Researcher: The target is a bacterial Nudix hydrolase domain-containing protein: MLKYDKLIRPIAISIIRKNDSILVYERIDDISKEKFYRLVGGCIEFGELSRDALKREFQEELSLEIKNCKLLSTFESIFTFNTVKMHETVFLYASDFKDPNIYNKKNIEGLEGSRKFNAVWISVSDFLNEKYKIYPKEIVQYL

The starting nanobody, numbered sequentially along its chain, is: EVQLVESGGGLVQAGGSLRLSCVASGIDIEGLQLAWYRQPPGNERDWVATISIFGTYYADSVKGRFTVSRDNAKNTLYLQMNSLEPEDTATYYCWDYKNKIWGQGTLVTVSS

Predicted structure:
């Protein structure tokens, strides 16, 4: 029944750095009530290179351009979210915003489909000491 | 086979200094993200410091007193510990994030 819902999703996500902080947004699992952070990005569409998907997602979600997109790693992430088992192939990038004034904003409003979110700067130390959780967990290796 | 071997632990008086070493074998540490953790007697392992190509990061309890560094030519990670306090008493471990390898640990005891 759920065979076709059990797809491997290719995603492109990016670390954006401001000093010792990275840009993340909060998610909440509606069942477990676990709060966690994610990097901005999204699914790679058919026929789309991961770097182009990353740029498109930043434009779509934040209305911002990124530059200097460097592929750091590819890895797999298997997890449960809202009781659904998820399987992602992750293209992890490091990138910069083209507009340097964005780094002065405390909040960057975003839109993922119809859902509003706020991207915020969180200290790398807060992920390293596990004060806050970031997913996929593999991201920590690249901080 | 990848191994991390800590050394340099010992007994030191409060206010003193100590330098720990973590020698890696089977991997080249250049460019790796590496960390120091510590386990106080009877307690869980706590994060102390991390070094990566992007910088160094420290737990609040050690910031300003401890410095993490590395020497790629010697394939060695260091932790310089200054102004030691009795609360710094612990077994210190190095950690390789990529290979998920712990060292064996080196004991630091800080006496008052």
């Amino acid at each position: 029944m759920l065979k076709y819902d059990k797809l491997i999703r290719p995603i492109a996500i990016s670390i954006i750095r401001k000093n010792d902080s990275i840009l993340v947004y909060e998610r909440i699992d509606d069942i477990s009530k676990e709060k966690f952070y994610r990097l901005v990005g999204g699914c790679i569409e058919f026929g789309e290179l991961s770097r182009d998907a990353l740029k498109r997602e930043f434009q779509e979600e934040l209305s911002l351009e990124i530059k200097n997109c460097k592929l750091l790693s590819t890895f797999e992430s298997i997890f449960t979210f809202n009781t659904v088992k998820m399987h992602e192939t992750v293209f992890l990038y490091a990138s910069d915003f083209k507009d340097p004034n964005i780094y002065n904003k405390k909040n960057i409003e975003g839109l993922e489909g119809s859902r509003k979110f706020n991207a915020v700067w969180i200290s790398v130390s807060d992920f390293l000491n596990e004060k806050y959780k970031i997913y996929p967990k593999e991201i920590v290796q690249y901080l | 086979e990848v191994q991390l071997v800590e050394s340099g632990g010992g007994l030191v008086q409060a206010g003193g200094s100590l330098r720990l070493s973590c020698v890696a074998s089977g991997i080249d540490i250049e460019g790796l993200q590496l960390a120091w953790y510590r386990q106080p007697p009877g307690n869980e392992r706590d994060w102390v410091a991390t070094i990566s190509i992007f910088g160094t990061y420290y737990a609040d309890s050690v910031k300003g007193r401890f410095t993490v560094s590395r020497d790629n030519a010697k394939n060695t990670l260091y932790l310089q510990m200054n102004s030691l306090e009795p609360e710094d008493t612990a077994t210190y471990y190095c950690w390789d994030y990529k290979n998920k390898i712990w060292g064996q640990g080196t004991l630091v005891t800080v006496s008052s």

All structures and outcomes here come from a prediction model rather than measurement, so real binding may differ.

What happens with Q33L and Y57L together?

Modeller: In the binder's CDR1, Q33 hydrogen-bonds to the backbone of target V140 and rests against Q141. Y57, in CDR2, lies against target D20, V124 and L128 and hydrogen-bonds to the L143 backbone. The pair is predicted to be severely damaging, and no reliable complex emerges. Leucine side chains cannot form either hydrogen bond, which may explain it, but the two substitutions cannot be judged separately.

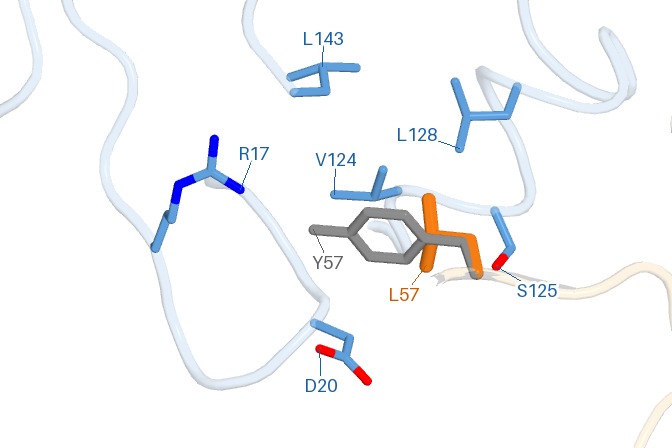
Y57L laid onto the earlier pose near target D20, V124, L128 and L143, with the old side chain gray, the new one orange and target residues blue. Dashes in these pictures mark polar contacts in a single prediction; a bond that most other predictions lack is treated as absent in the text.

Researcher: What about Y57E with Y58I?

Modeller: This replaces the same tyrosine and its CDR2 neighbour Y58, which only grazes target S125. The variant ranks far lower than the start, with no dependable placement on the target. Glutamate would put a negative charge near the target's acidic D20 and hydrophobic V124 and L128, a plausible mismatch, although Y58I may contribute.

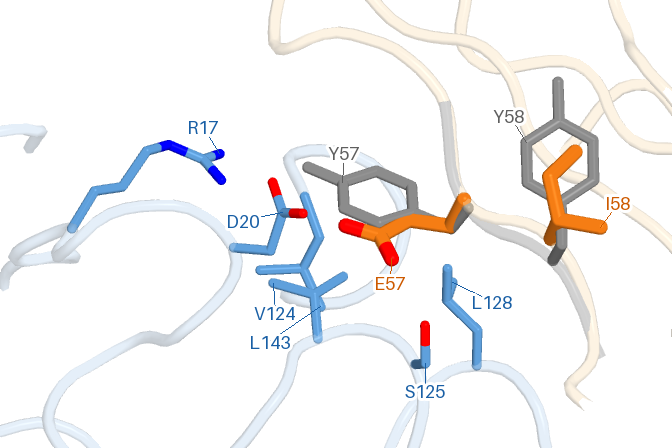
Y57E and Y58I laid onto the earlier pose, near target D20, V124, S125 and L128.

Researcher: And S52N alone?

Modeller: S52, in CDR2, hydrogen-bonds to the backbone of target L143. This variant is expected to be a much weaker binder, and its position on the target is uncertain. Asparagine can also hydrogen-bond, but its longer amide probably fits poorly where a short hydroxyl reaches the backbone.

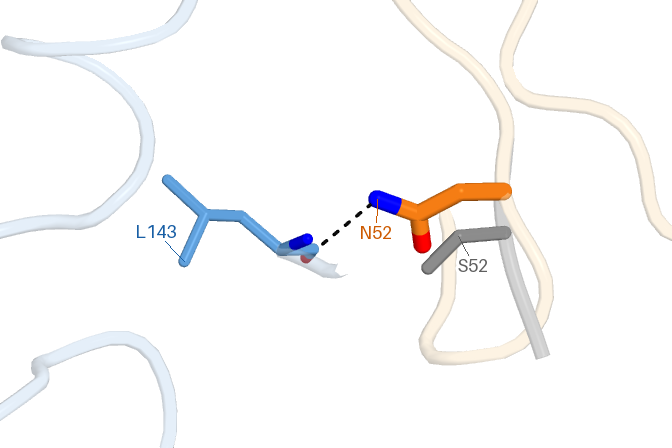
S52N beside target L143.

Researcher: How do Q33P and F54Y fare?

Modeller: Q33 has its bond to the V140 backbone, while F54 in CDR2 leans on target R17. The variant ranks lower than the start. Y54 keeps R17 and adds contact with target Y142 and L143. P33 still touches Q141 but loses the bond to V140. Proline has neither a polar side chain nor a backbone NH, so it may be a poor partner for this stretch.

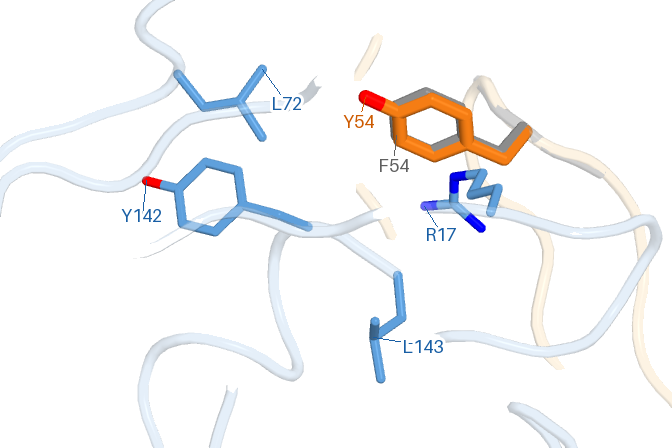
F54Y among target R17, Y142 and L143.

Researcher: Suppose we combine F54E and Y58F?

Modeller: These change the ring against target R17 and the tyrosine that brushes S125. The combination is predicted to be highly damaging. E54 forms a salt bridge with R17 and touches L143, while F58 remains marginal. The contacts don't explain the drop, though losing an aromatic ring at 54 may cost more than the charge pair returns.

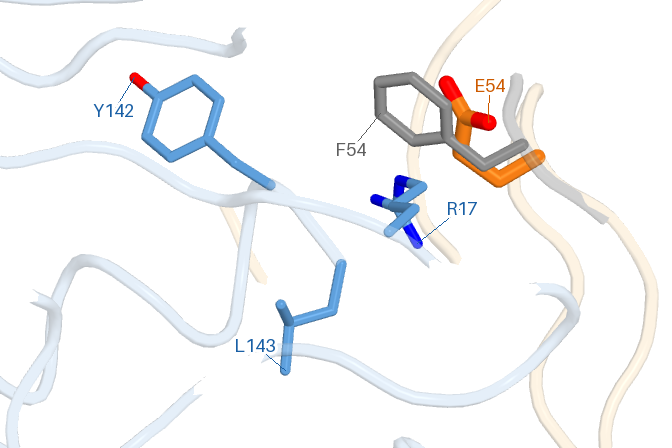
F54E with target R17, Y142 and L143.

Researcher: What does Q33N do alongside F54Y?

Modeller: Again the old residues are the glutamine at target V140 and Q141 and the phenylalanine at R17. This pair is predicted to be advantageous and becomes the running best. N33 hydrogen-bonds to the backbones of V140 and Q141, and its own backbone also bonds to Q141. Y54 touches R17 and L143.

Elsewhere in the binder, the G31 backbone bonds to Q141, K98 settles against that residue, and Y97 bonds to the L128 backbone. Framework W47 loses S125 and L128, and Y57 loses its bond to L143. Since F54Y also accompanied proline, the comparison favors asparagine over proline at 33. Its short amide may let CDR1 sit closer to the target.

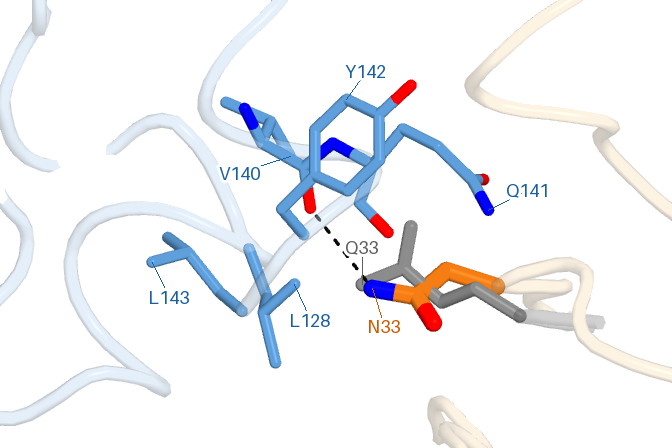
Q33N near target V140, Q141 and L143.

Researcher: From there, what about G31W, Y54F and Y97L?

Modeller: G31 in CDR1 bonds through its backbone to target Q141, and Y54 touches R17 and L143. Y97, in CDR3, covers L128 and V140 and bonds to the L128 backbone. The variant ranks far below the running best and yields no trustworthy pose. Tryptophan could crowd CDR1, and both tyrosine hydroxyls disappear, but no single cause can be assigned.

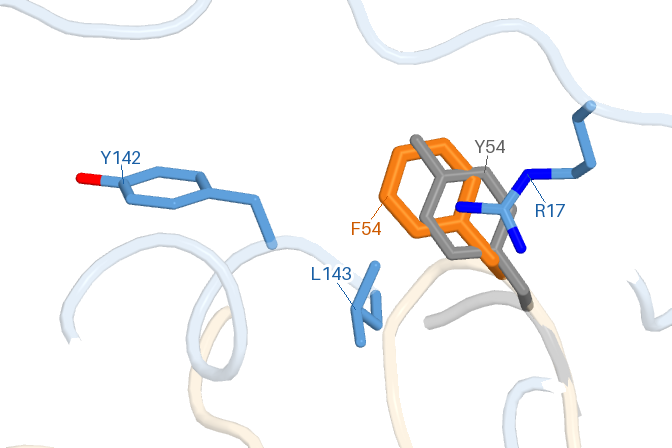
Y54F near target R17, Y142 and L143.

Researcher: And T50N, Y54V and K98P?

Modeller: T50 in CDR2 contacts target L128, Y54 meets R17 and L143, and K98 in CDR3 rests on Q141. A much weaker binder is expected, and the model cannot place it with confidence. A more polar group beside L128, a missing ring and a proline constraining CDR3 could each play a part.

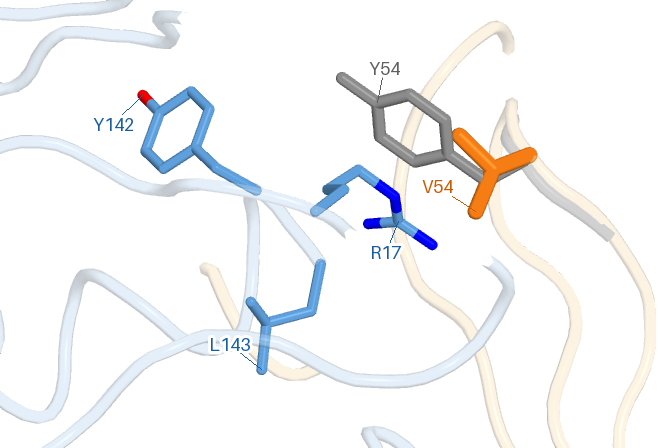
Y54V laid onto the earlier pose, near target R17, Y142 and L143.

Researcher: How about L32H, N33W and Y57L?

Modeller: L32 in CDR1 skims target Q141, and N33 bonds to V140 and Q141. Y57 now hydrogen-bonds to R17 and lies against D20, V124, S125 and L128. The set is predicted to be strongly damaging, again without a settled binding mode. Tryptophan may be too bulky at 33, and leucine offers less surface at 57, though their effects are entangled with L32H.

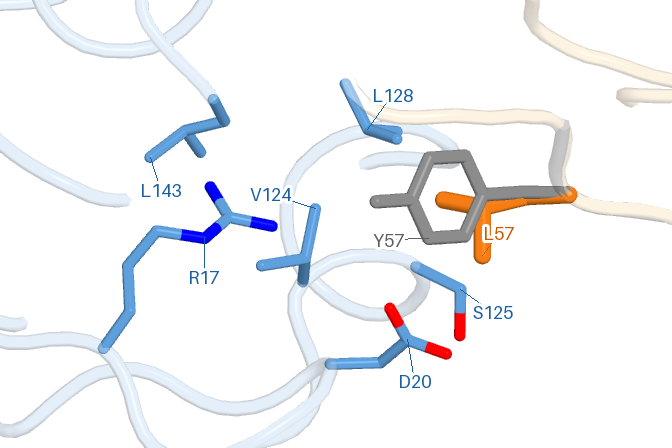
Y57L laid onto the earlier pose, near target R17, D20, V124, S125 and L128.

Researcher: What does Y97L do by itself?

Modeller: Y97 spans target L128 and V140, with a hydrogen bond to the L128 backbone. The substitution ranks far lower. L97 touches V140 and Q141 but no longer reaches L128. Binder W47 regains S125 and L128, while the backbones of G31 and N33 lose their bonds to Q141 and Y54 leaves L143. Tyrosine's length and hydroxyl seem to hold the binder in position in a way that a shorter hydrophobic group cannot.

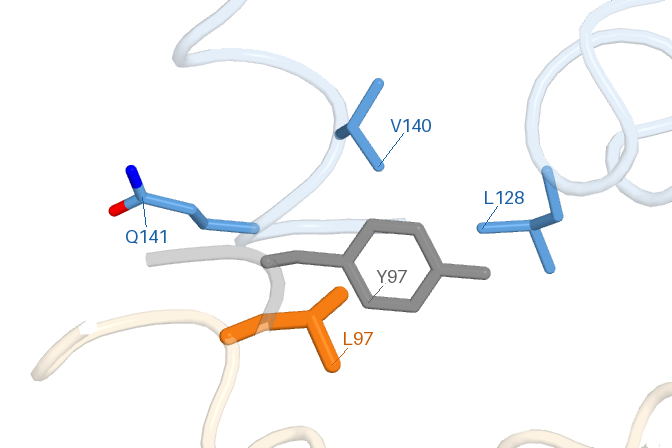
Y97L with target L128, V140 and Q141.

Researcher: What about reversing a charge with K100E?

Modeller: K100 in CDR3 makes only glancing contact with target K137. The variant is expected to be a stronger binder and takes over as the running best. E100 forms a salt bridge with K137, so the likely gain is replacing two neighbouring positive charges with an attractive pair. Hydrogen bonds also appear from binder Y37 to target E130 and from Y57 to D20.

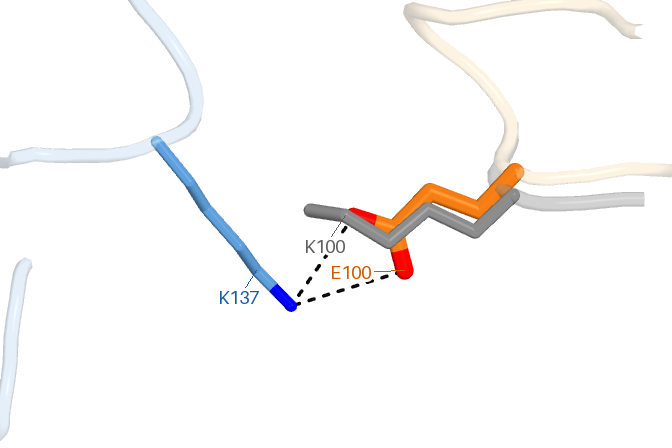
K100E beside target K137.

Researcher: And T50V together with E100V?

Modeller: T50 sits against target L128, and E100 pairs with K137. Together the substitutions are predicted to be very damaging. V50 keeps the L128 contact, but V100 finds no lasting partner. The backbone bonds from G31 and N33 to Q141 go, as does Y57's bond to D20. The lost salt bridge is the likelier cause, although T50V is not tested alone.

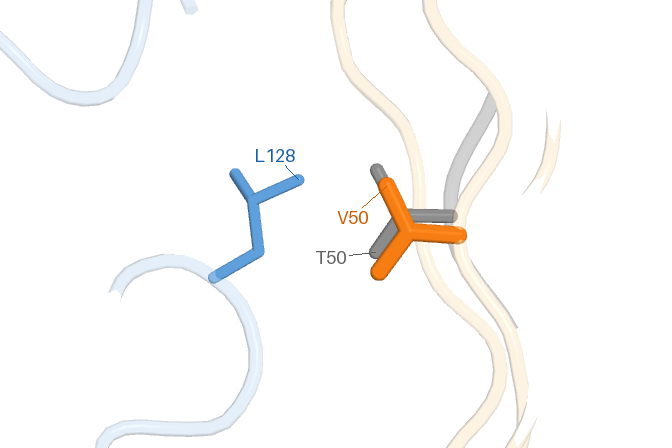
T50V beside target L128.

Researcher: What comes of N33A, S52T and T56K?

Modeller: In the running best, N33 bonds to the backbones of target V140, Q141 and L143. S52 bonds to the L143 backbone, and T56 in CDR2 has no persistent contact. The variant ranks higher and becomes the running best.

A33 nestles against V140 and Q141 and retains its backbone bond to Q141. T52 keeps the bond to L143 and also presses against it, presumably using the extra methyl group. K56 stays clear of the target. W47 recovers S125 and L128, and Y54 trades R17 for Y142, while the G31 and Y37 hydrogen bonds disappear. A closer fit may outweigh the lost bonds, but the credit belongs to the three substitutions as a set.

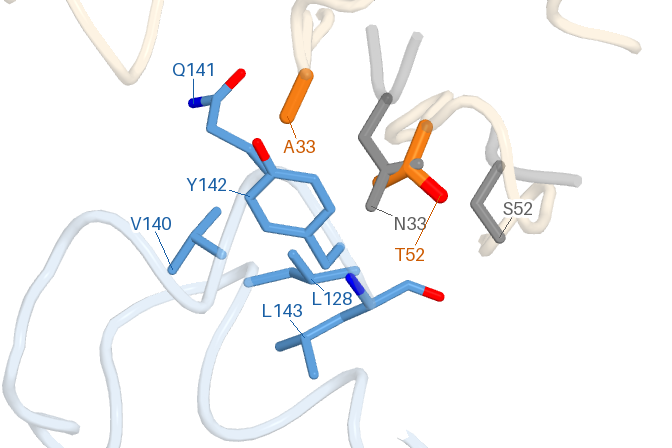
N33A and S52T near target V140, Q141 and L143.

Researcher: What if A33Q restores the original residue?

Modeller: A33 contacts target V140 and Q141 and bonds to Q141 through its backbone. The reversion is expected to give a far weaker binder. Q33 bonds to the V140 and L143 backbones, but its own backbone bond to Q141 is gone. Y54 regains R17, while W47 loses L128 and Y57 loses its hold on L143. The longer side chain probably shifts the binder, disturbing more than its hydrogen bonds repay.

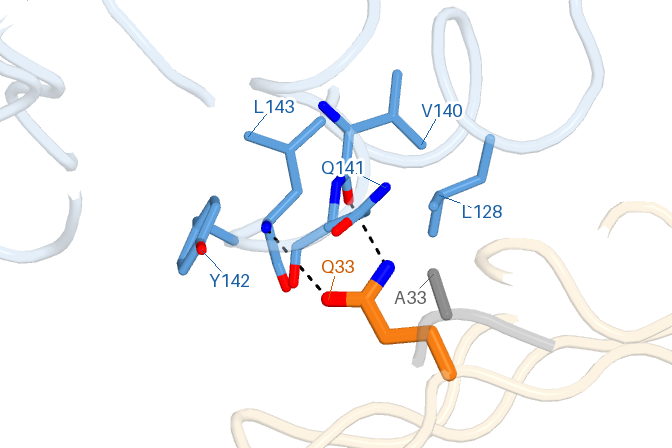
A33Q near target V140, Q141 and L143.

Researcher: And L32E with Y57L?

Modeller: L32 only brushes target Q141, whereas Y57 covers V124, L128 and L143 and bonds to the L143 backbone. This variant ranks far lower. E32 remains peripheral, and L57 retains only L128. T52 loses L143, and E100 loses its salt bridge. New contacts from binder Y37, I53 and K98 to target N129, Y142 and E138, respectively, apparently do not compensate. Losing the tyrosine is the more plausible cause, though L32E may add to it.

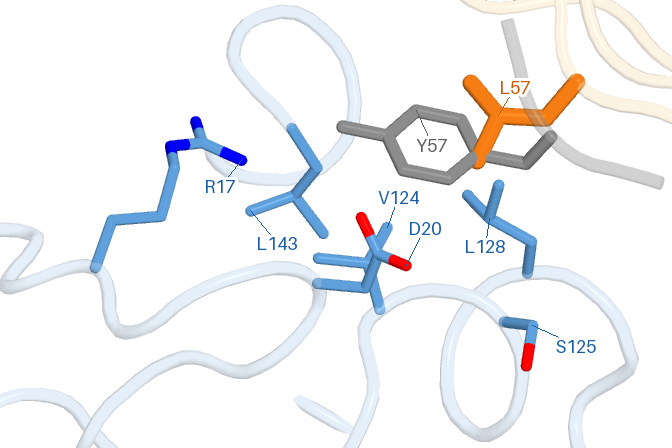
Y57L among target V124, L128 and L143.

Researcher: Which design comes out best overall?

Modeller: The one carrying Q33A, S52T, F54Y, T56K and K100E. It ranks far above the start and has a confidently predicted interface. Its sequence is: EVQLVESGGGLVQAGGSLRLSCVASGIDIEGLALAWYRQPPGNERDWVATITIYGKYYADSVKGRFTVSRDNAKNTLYLQMNSLEPEDTATYYCWDYKNEIWGQGTLVTVSS

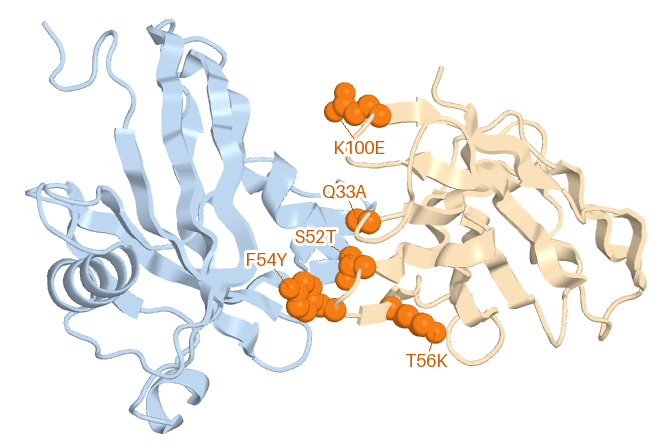
The final complex, with the target pale blue, the binder pale orange and side chains that differ from the start as orange spheres.

Researcher: What does this target want from a binder?

Modeller: The predictions favor covering the target's helical L128 with binder W47, T50, Y57 and Y97, while engaging the stretch from V140 to L143. Tyrosines at 57 and 97 supply both broad contact and hydrogen bonds to the target backbone. The evidence is direct for 97, whereas 57 only ever changes alongside other positions.

They also favor a compact residue at 33, alanine or asparagine, whose backbone can bond to Q141. A short hydroxyl side chain suits 52 beside L143, an aromatic ring suits 54 near Y142 and L143, and glutamate suits 100 opposite K137.

The predictions argue against long side chains or proline at 33, asparagine at 52, replacing either key tyrosine with leucine, and a positive charge at 100. An added salt bridge or hydrogen bond appears to help only when the surrounding fit is preserved.